Antibody Fv designs against ribosome-binding factor A

The starting Fv covered a helical stretch near the C-terminus of Granulibacter bethesdensis ribosome-binding factor A, together with neighbouring strands and loops. All structures and binding effects described here came from a structure prediction model and are plausible estimates, not measurements.

Target: MSSRPPSSSGPAGIPKGAPSQRQLRVAEEIRHVLAGVFARQEFRDPELATTTFTINEVRISPDLKHATVFISRLGSSEIEPLLPNLKRVATYLRGEVAKVMRLRYAPELHFQPDSALEYAMHVDSLLRRPEVKRDLDE

Starting Fv: VH: QVQLVQSGAEVKKPGASVKVSCKASGYNLFLSIINWMRQAPGQGLEWMGWIDPFYGAITYADKFQGRVTFTLDTSISTAYMELSRLRSDDTAVYYCARPDLKPTSFAYWGQGTLVTVSS VL: DVVMTQSPLSLPVTLGQPASISCRSSQSLLSKYGLTLLHWYLQKPGQSPQLLIYLVSNRASGVPDRFSGSGSGTDFTLKISRVEAEDVGVYYCMQSVDLPFTFGQGTKLEIK

Computed backbone of the complex, before any changes:
Amino acid sequence: MSSRPPSSSGPAGIPKGAPSQRQLRVAEEIRHVLAGVFARQEFRDPELATTTFTINEVRISPDLKHATVFISRLGSSEIEPLLPNLKRVATYLRGEVAKVMRLRYAPELHFQPDSALEYAMHVDSLLRRPEVKRDLDE
Amino acid sequence: QVQLVQSGAEVKKPGASVKVSCKASGYNLFLSIINWMRQAPGQGLEWMGWIDPFYGAITYADKFQGRVTFTLDTSISTAYMELSRLRSDDTAVYYCARPDLKPTSFAYWGQGTLVTVSS
Amino acid sequence: DVVMTQSPLSLPVTLGQPASISCRSSQSLLSKYGLTLLHWYLQKPGQSPQLLIYLVSNRASGVPDRFSGSGSGTDFTLKISRVEAEDVGVYYCMQSVDLPFTFGQGTKLEIK
């Protein structure tokens, strides 16, 4: 009957296993909101206003205070030159997320190229590895 | 510009502990995993582990498990590595390093901290 | 642990001549996500290591085009087309496919 609560990140602050269902829902809601904002192309920055973006994936920290946004541009995968422009509008985008999701405080947004997603998956697999090293107890 | 500045050289006796700092500037500490390496005099490089500020996750290389601790002070953008129960073969230059957008290659390195353990 | 073996360990070279450094791993460095996680660093005398090549063949920012990397699976090569005085130092390959991350023993390049 006694099982460990799944929502806690634990005393060491180290995440255990895959993201919770809440993290997945929040991350997908943020992705959906951002996709809508970018699709309207209502930026004052002319490079952002003339670019079509795809929000490929959002990942959220266990405390819900930080979100990584993996993003690409249509027709070309050369997103890196626009990362500074995206950083400059991050506060505006946080406001849009907070407004639509009715959050008091939205997570800080960190934009990365979609090509960085493969690295992130690799890092995630390595972070979960400590369970594999223990083979004395079955 | 991204910069990692480490604390100065230290001389310690066997059995003591050392705490090396790595102050980050030019980026948000939460954007990258901090890796720790060491290099004994005249020897190659050895990975000691990493700390991921985004997830709050830490991995220590098995060789150092139980003797090393990684911590962060986000208010001053500083990572720390503490090594306890020092032995003479812990004499080495200790490095912090972080990737840029490729999280498993080390694009930025601190200048190194020499720790000498002698009786 | 993945063992990384470099050859040669000492490489005296005449200025202006090519140099080649081999790195072999005890297992494939191809990740399940399609990346080959092999990197090269240069440590110049008295300095920290610096990233030279990442993901087998990509030059890091500011690295001259006389440096090139190649290879796949378990066998990798760093080439310098024309060695300059500033290339002196120790070259390390590193794998990041599995923990712990491991380095080759180093190849000391010297001008003879």

Numbering is sequential along each chain. Binder residues are marked VH or VL, and unmarked residues belong to the target. Initially, both chains met the helical stretch from Glu118 to Leu127, and VH also reached the strand residues Ile60, His66 and His110. Each design was made from, and compared with, the best one so far, called the reference.

(1) VH Lys102Phe was predicted to be neutral. The lysine in CDR-H3 had rested against Tyr119, and the phenylalanine kept that contact and added Ala116 as the pose shifted. The starting Fv remained the reference.

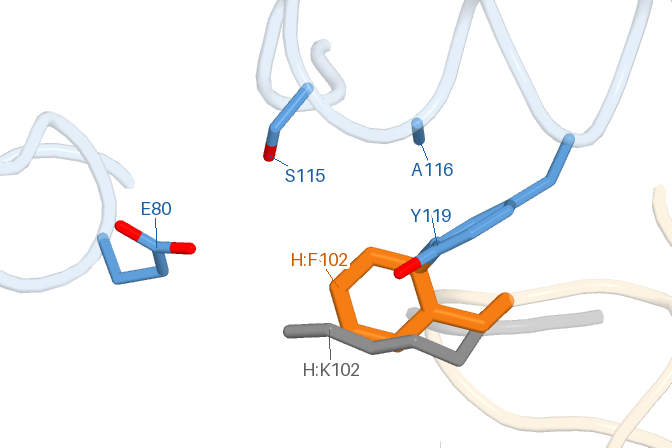
VH Lys102Phe is shown near Ala116 and Tyr119, with the old side chain gray, the new one orange and target residues blue. Only one of the repeated predictions is pictured each time, with dashes for its possible hydrogen bonds; the text counts only contacts that most of the models share.

(2) VH Asp52Ala was predicted to strengthen binding and was carried forward. The aspartate in CDR-H2 had grazed Leu127. Alanine made no lasting contact, but nearby VH Tyr55 settled against Val123 and Leu127. Removing a charge beside this hydrophobic patch probably eased packing.

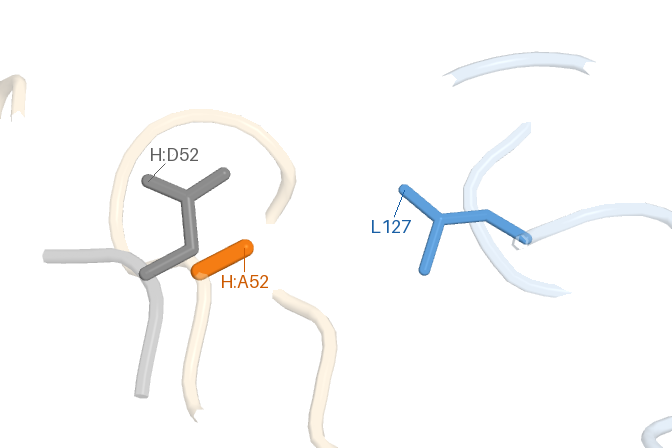
VH Asp52Ala is shown with Leu127.

(3) VH Ile58Asn + VL Lys32Tyr was inferior by the score and was dropped. The new CDR-L1 tyrosine hydrogen-bonded to Ser125 and the Met121 backbone, whereas lysine had had no stable partner. However, VH 58 lost its packing against Pro6, and VL Leu99 lost a backbone hydrogen bond with Arg129. These losses may have outweighed the new bonds.

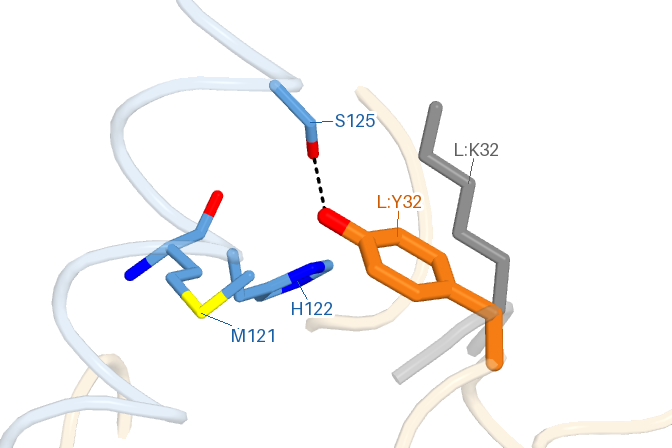
VL Lys32Tyr is shown with Met121, His122 and Ser125.

(4) VH Lys102Phe, now in the presence of VH Ala52, weakened the modelled interaction and was not kept. Either side chain lay against Tyr119, but the pose moved and VH Phe54 lost Ser61 and His66. The contrast with design 1 suggested that the effect depended on the surrounding sequence.

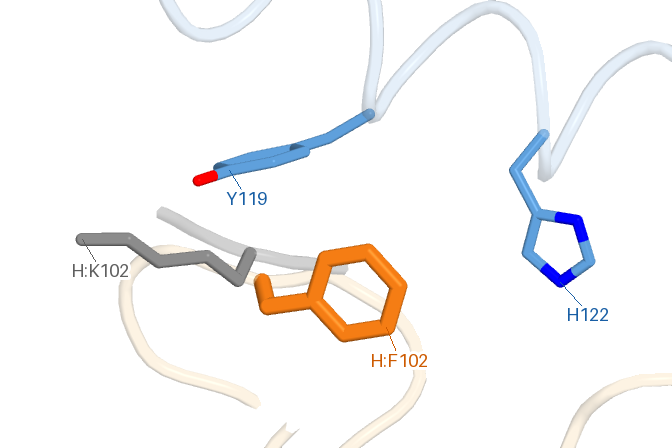
VH Lys102Phe is shown with Tyr119 and His122.

(5) VH Leu31Asp + VH Lys102Leu + VH Pro103Ser + VL Asp98Gln was about level by the score, so the reference stood. In a shifted pose, VH 31 exchanged packing against His110 for a hydrogen bond, VH Leu102 made only glancing contacts, and VH 103 lost Val123. VL 98 gave up its salt bridge to Arg129. New CDR-H1 contacts with Glu108 and His110 may have offset the losses.

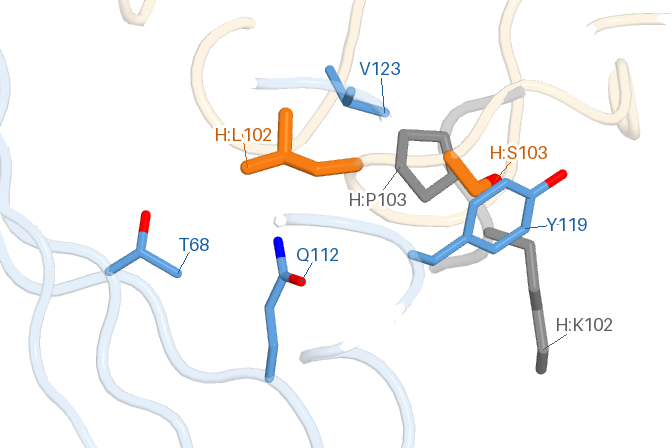
VH Lys102Leu + VH Pro103Ser is shown near Tyr119 and Val123, with the old binder laid onto the new pose.

(6) VH Pro53Tyr + VL Tyr33Arg was predicted to bind better and became the reference. Where proline had made no stable contact, VH Tyr53 lay against Ser61 and His66 and hydrogen-bonded to Asp63. VL Arg33 kept the Met121 contact, lost His122 and paired its positive charge with Glu118. The pose shifted, and the salt bridge from VL Asp98 to Arg129 disappeared. Either edit, or both, could have supplied the gain.

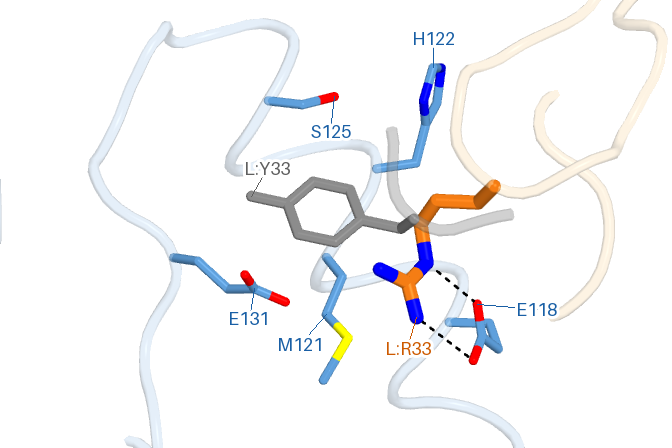
VL Tyr33Arg is shown with Glu118, Met121 and His122.

(7) VH Leu101Tyr + VL Leu37Phe left the modelled interaction essentially unchanged and was not adopted. The larger CDR-H3 side chain added Leu83 and Pro113 to its Gln112 contact, while VL 37 stayed against His122. VH Tyr55 lost a backbone hydrogen bond with Arg129, possibly cancelling the added packing.

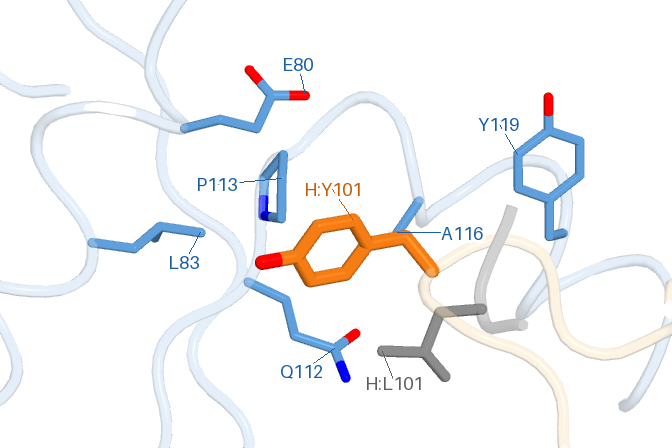
VH Leu101Tyr is shown with Leu83, Gln112 and Pro113.

(8) VH Trp50Val + VH Phe54Gln + VH Gly56Tyr + VH Ala57Glu was predicted to be strongly deleterious and was discarded. The Fv could not be placed reliably, so only the old contacts offered clues. VH Trp50 had covered Val123, Leu126 and Leu127, VH Phe54 had spanned Arg59 to Ser61 and His66 to Thr68, and VH Ala57 had touched Leu127. Losing two aromatic rings, adding a charge beside a leucine and replacing a glycine with a bulky residue could each have contributed.

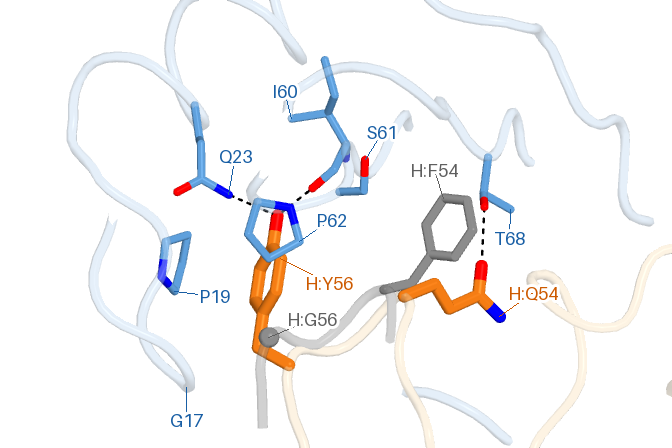
VH Gly56Tyr + VH Phe54Gln is shown with Gly17, Ile60, Ser61 and Pro62.

(9) VH Tyr53Pro + VH Ile58Thr + VH Leu101Ile + VL Arg33Tyr was predicted to bind worse, leaving the reference in place. The two reversions removed the hydrogen bond to Asp63 and the salt bridge to Glu118. VH 58 moved from Ile14 to Gly13, and VH 101 added Pro113. The result was consistent with design 6, although the accompanying edits and a shifted pose prevented firm attribution.

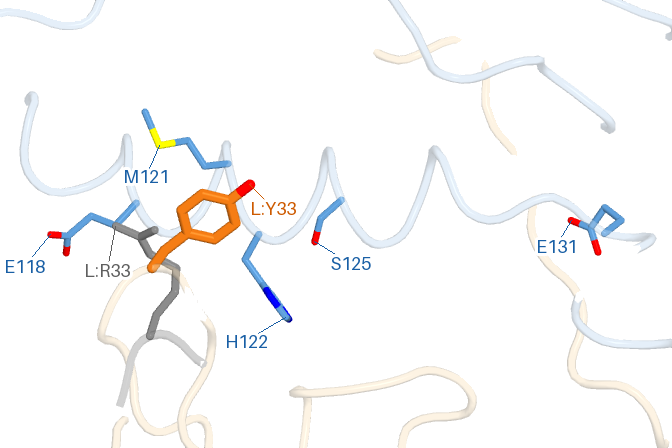
VL Arg33Tyr is shown with Glu118, Met121 and His122.

(10) VH Ala52Ser + VH Leu101Tyr + VH Lys102Phe + VH Thr104Ile was superior by the score, and all four edits were retained. VH Ser52 only brushed Ile14. In CDR-H3, VH Tyr101 added Pro113, VH Phe102 firmed up a marginal contact with Tyr119, and VH Ile104 reached His122 as well as Tyr119. Broader nonpolar coverage of the helix was a plausible cause, but no edit was isolated.

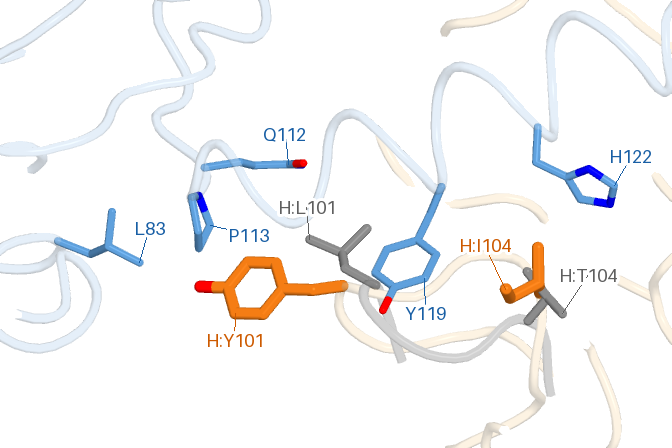
VH Leu101Tyr + VH Thr104Ile is shown with Gln112, Pro113, Tyr119 and His122.

(11) With VH Asn28Phe + VH Leu31Ser + VH Tyr101His + VL Leu37Tyr, the modelled interaction got weaker, and the reference stood. VH Phe28 gained packing against His110 while VH Ser31 lost it, VH His101 no longer reached Pro113, and VL 37 kept His122. Elsewhere, VH Phe54 lost His66 and Ala67, and VH Tyr55 lost Leu127, so poorer CDR-H2 packing may have contributed.

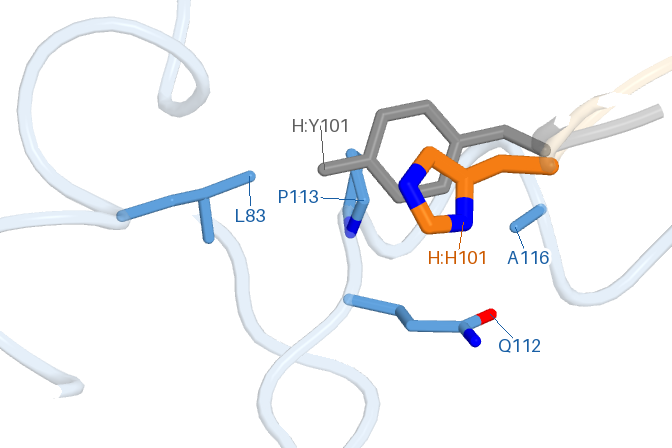
VH Tyr101His is shown with Gln112, Pro113 and Ala116.

(12) VH Pro103Thr + VH Ile104Phe was predicted to be beneficial and became the reference. VH 103 gave up Tyr119 and Val123, while the ring of VH Phe104 covered Glu118 in addition to Tyr119 and His122. Tyr119 changed partners, gaining VH Ile33 and VH Pro99 and losing VH Phe102, VL Leu35 and VL Leu55. Removing the proline may have let the loop accommodate the larger ring.

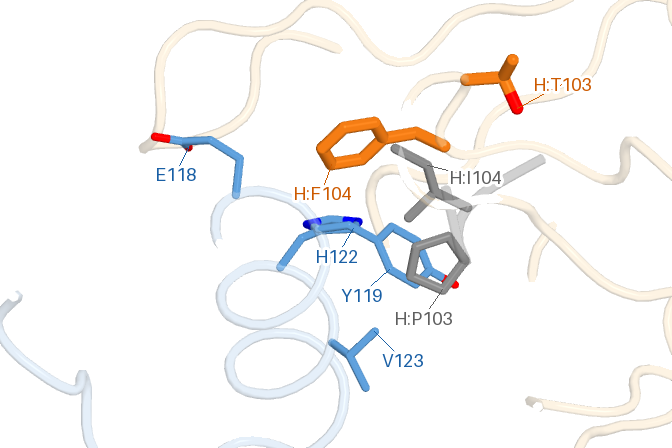
VH Ile104Phe + VH Pro103Thr is shown with Glu118, Tyr119, His122 and Val123.

(13) VH Tyr101Leu was predicted to weaken binding and was dropped. Tyrosine had lain across Pro113, Ala116 and Tyr119, whereas leucine met only Gln112. VH Phe102 picked up Pro113, Ser115 and Ala116, apparently without compensating. The tyrosine's reach seemed to matter in this remodelled loop, although design 7 had shown no net gain in an earlier setting.

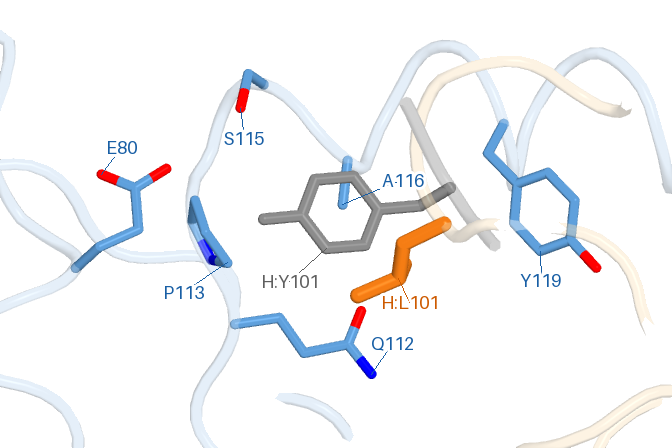
VH Tyr101Leu is shown with Gln112, Pro113, Ala116 and Tyr119.

(14) VH Phe30His + VH Phe104Met was inferior by the score, and neither edit was kept. VH 30 still touched His66, though with a more polar ring. VH Met104 held Tyr119 and His122 but lost Glu118, and VH Ile33 lost Tyr119. A flexible chain may have fitted the helix less well than a flat ring, but the two edits were not separated.

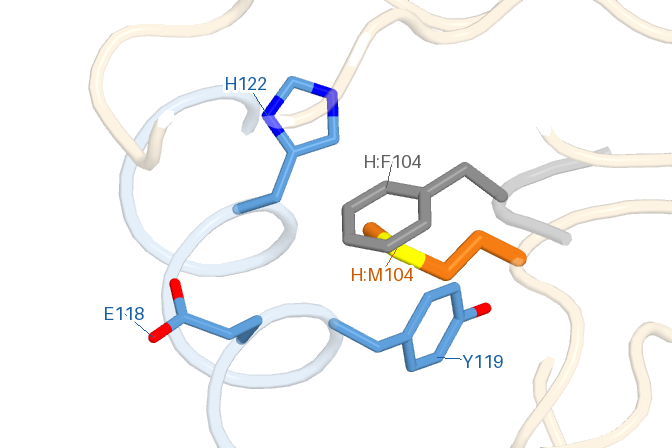
VH Phe104Met is shown with Glu118, Tyr119 and His122.

(15) VH Asn28Tyr was predicted to be deleterious and was not retained. The longer CDR-H1 side chain hydrogen-bonded to Lys87 instead of His110, and VH Tyr53 lost Ile14, Pro15 and His66. The new bond appeared to come at the expense of CDR-H2 packing.

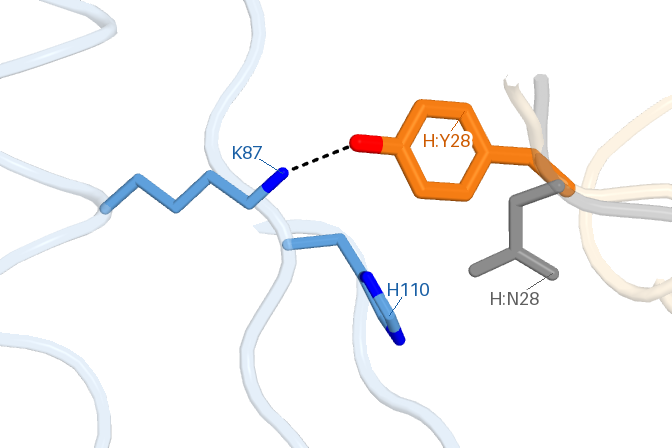
VH Asn28Tyr is shown with Lys87 and His110.

Design 12 was the best overall and was predicted to bind far better than the starting Fv, with a confidently modelled interface. Relative to the start, it carried VH Ala52Ser + VH Pro53Tyr + VH Leu101Tyr + VH Lys102Phe + VH Pro103Thr + VH Thr104Phe + VL Tyr33Arg.

Final Fv: VH: QVQLVQSGAEVKKPGASVKVSCKASGYNLFLSIINWMRQAPGQGLEWMGWISYFYGAITYADKFQGRVTFTLDTSISTAYMELSRLRSDDTAVYYCARPDYFTFSFAYWGQGTLVTVSS VL: DVVMTQSPLSLPVTLGQPASISCRSSQSLLSKRGLTLLHWYLQKPGQSPQLLIYLVSNRASGVPDRFSGSGSGTDFTLKISRVEAEDVGVYYCMQSVDLPFTFGQGTKLEIK

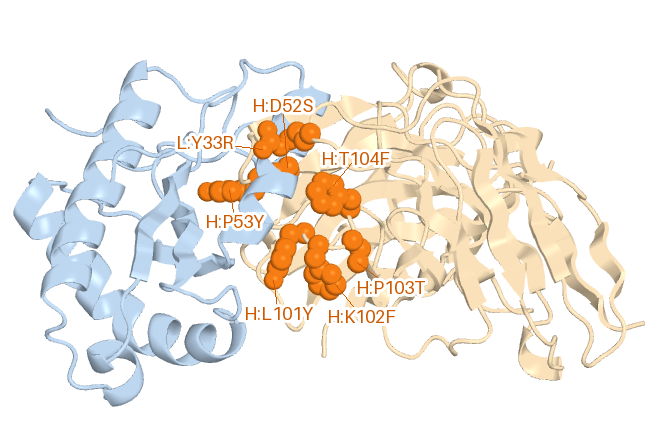
The final complex is shown with the target pale blue, the binder pale orange and side chains that differ from the start as orange spheres.

The predictions favored broad aromatic coverage of the helical stretch: VH Tyr101 and VH Phe104 around Tyr119, and VH Trp50, VH Tyr55 and VL Phe101 on the patch formed by Val123, Leu126 and Leu127. Beside that patch, they preferred a small, uncharged residue at VH 52. On the strands and adjoining loop, the favored design placed the rings of VH Phe30, VH Tyr53 and VH Phe54 around His66. Its polar pairs included VL Arg33 with Glu118, VH Tyr53 with Asp63 and VH Asn28 with His110. Single edits supported the preferences at VH 28, 52 and 101, while the others rested on combined edits or contacts alone. The predictions argued against aspartate at VH 52, bulky rings at VH 28, wholesale replacement of the CDR-H2 contact residues, and new hydrogen bonds gained at the cost of existing packing.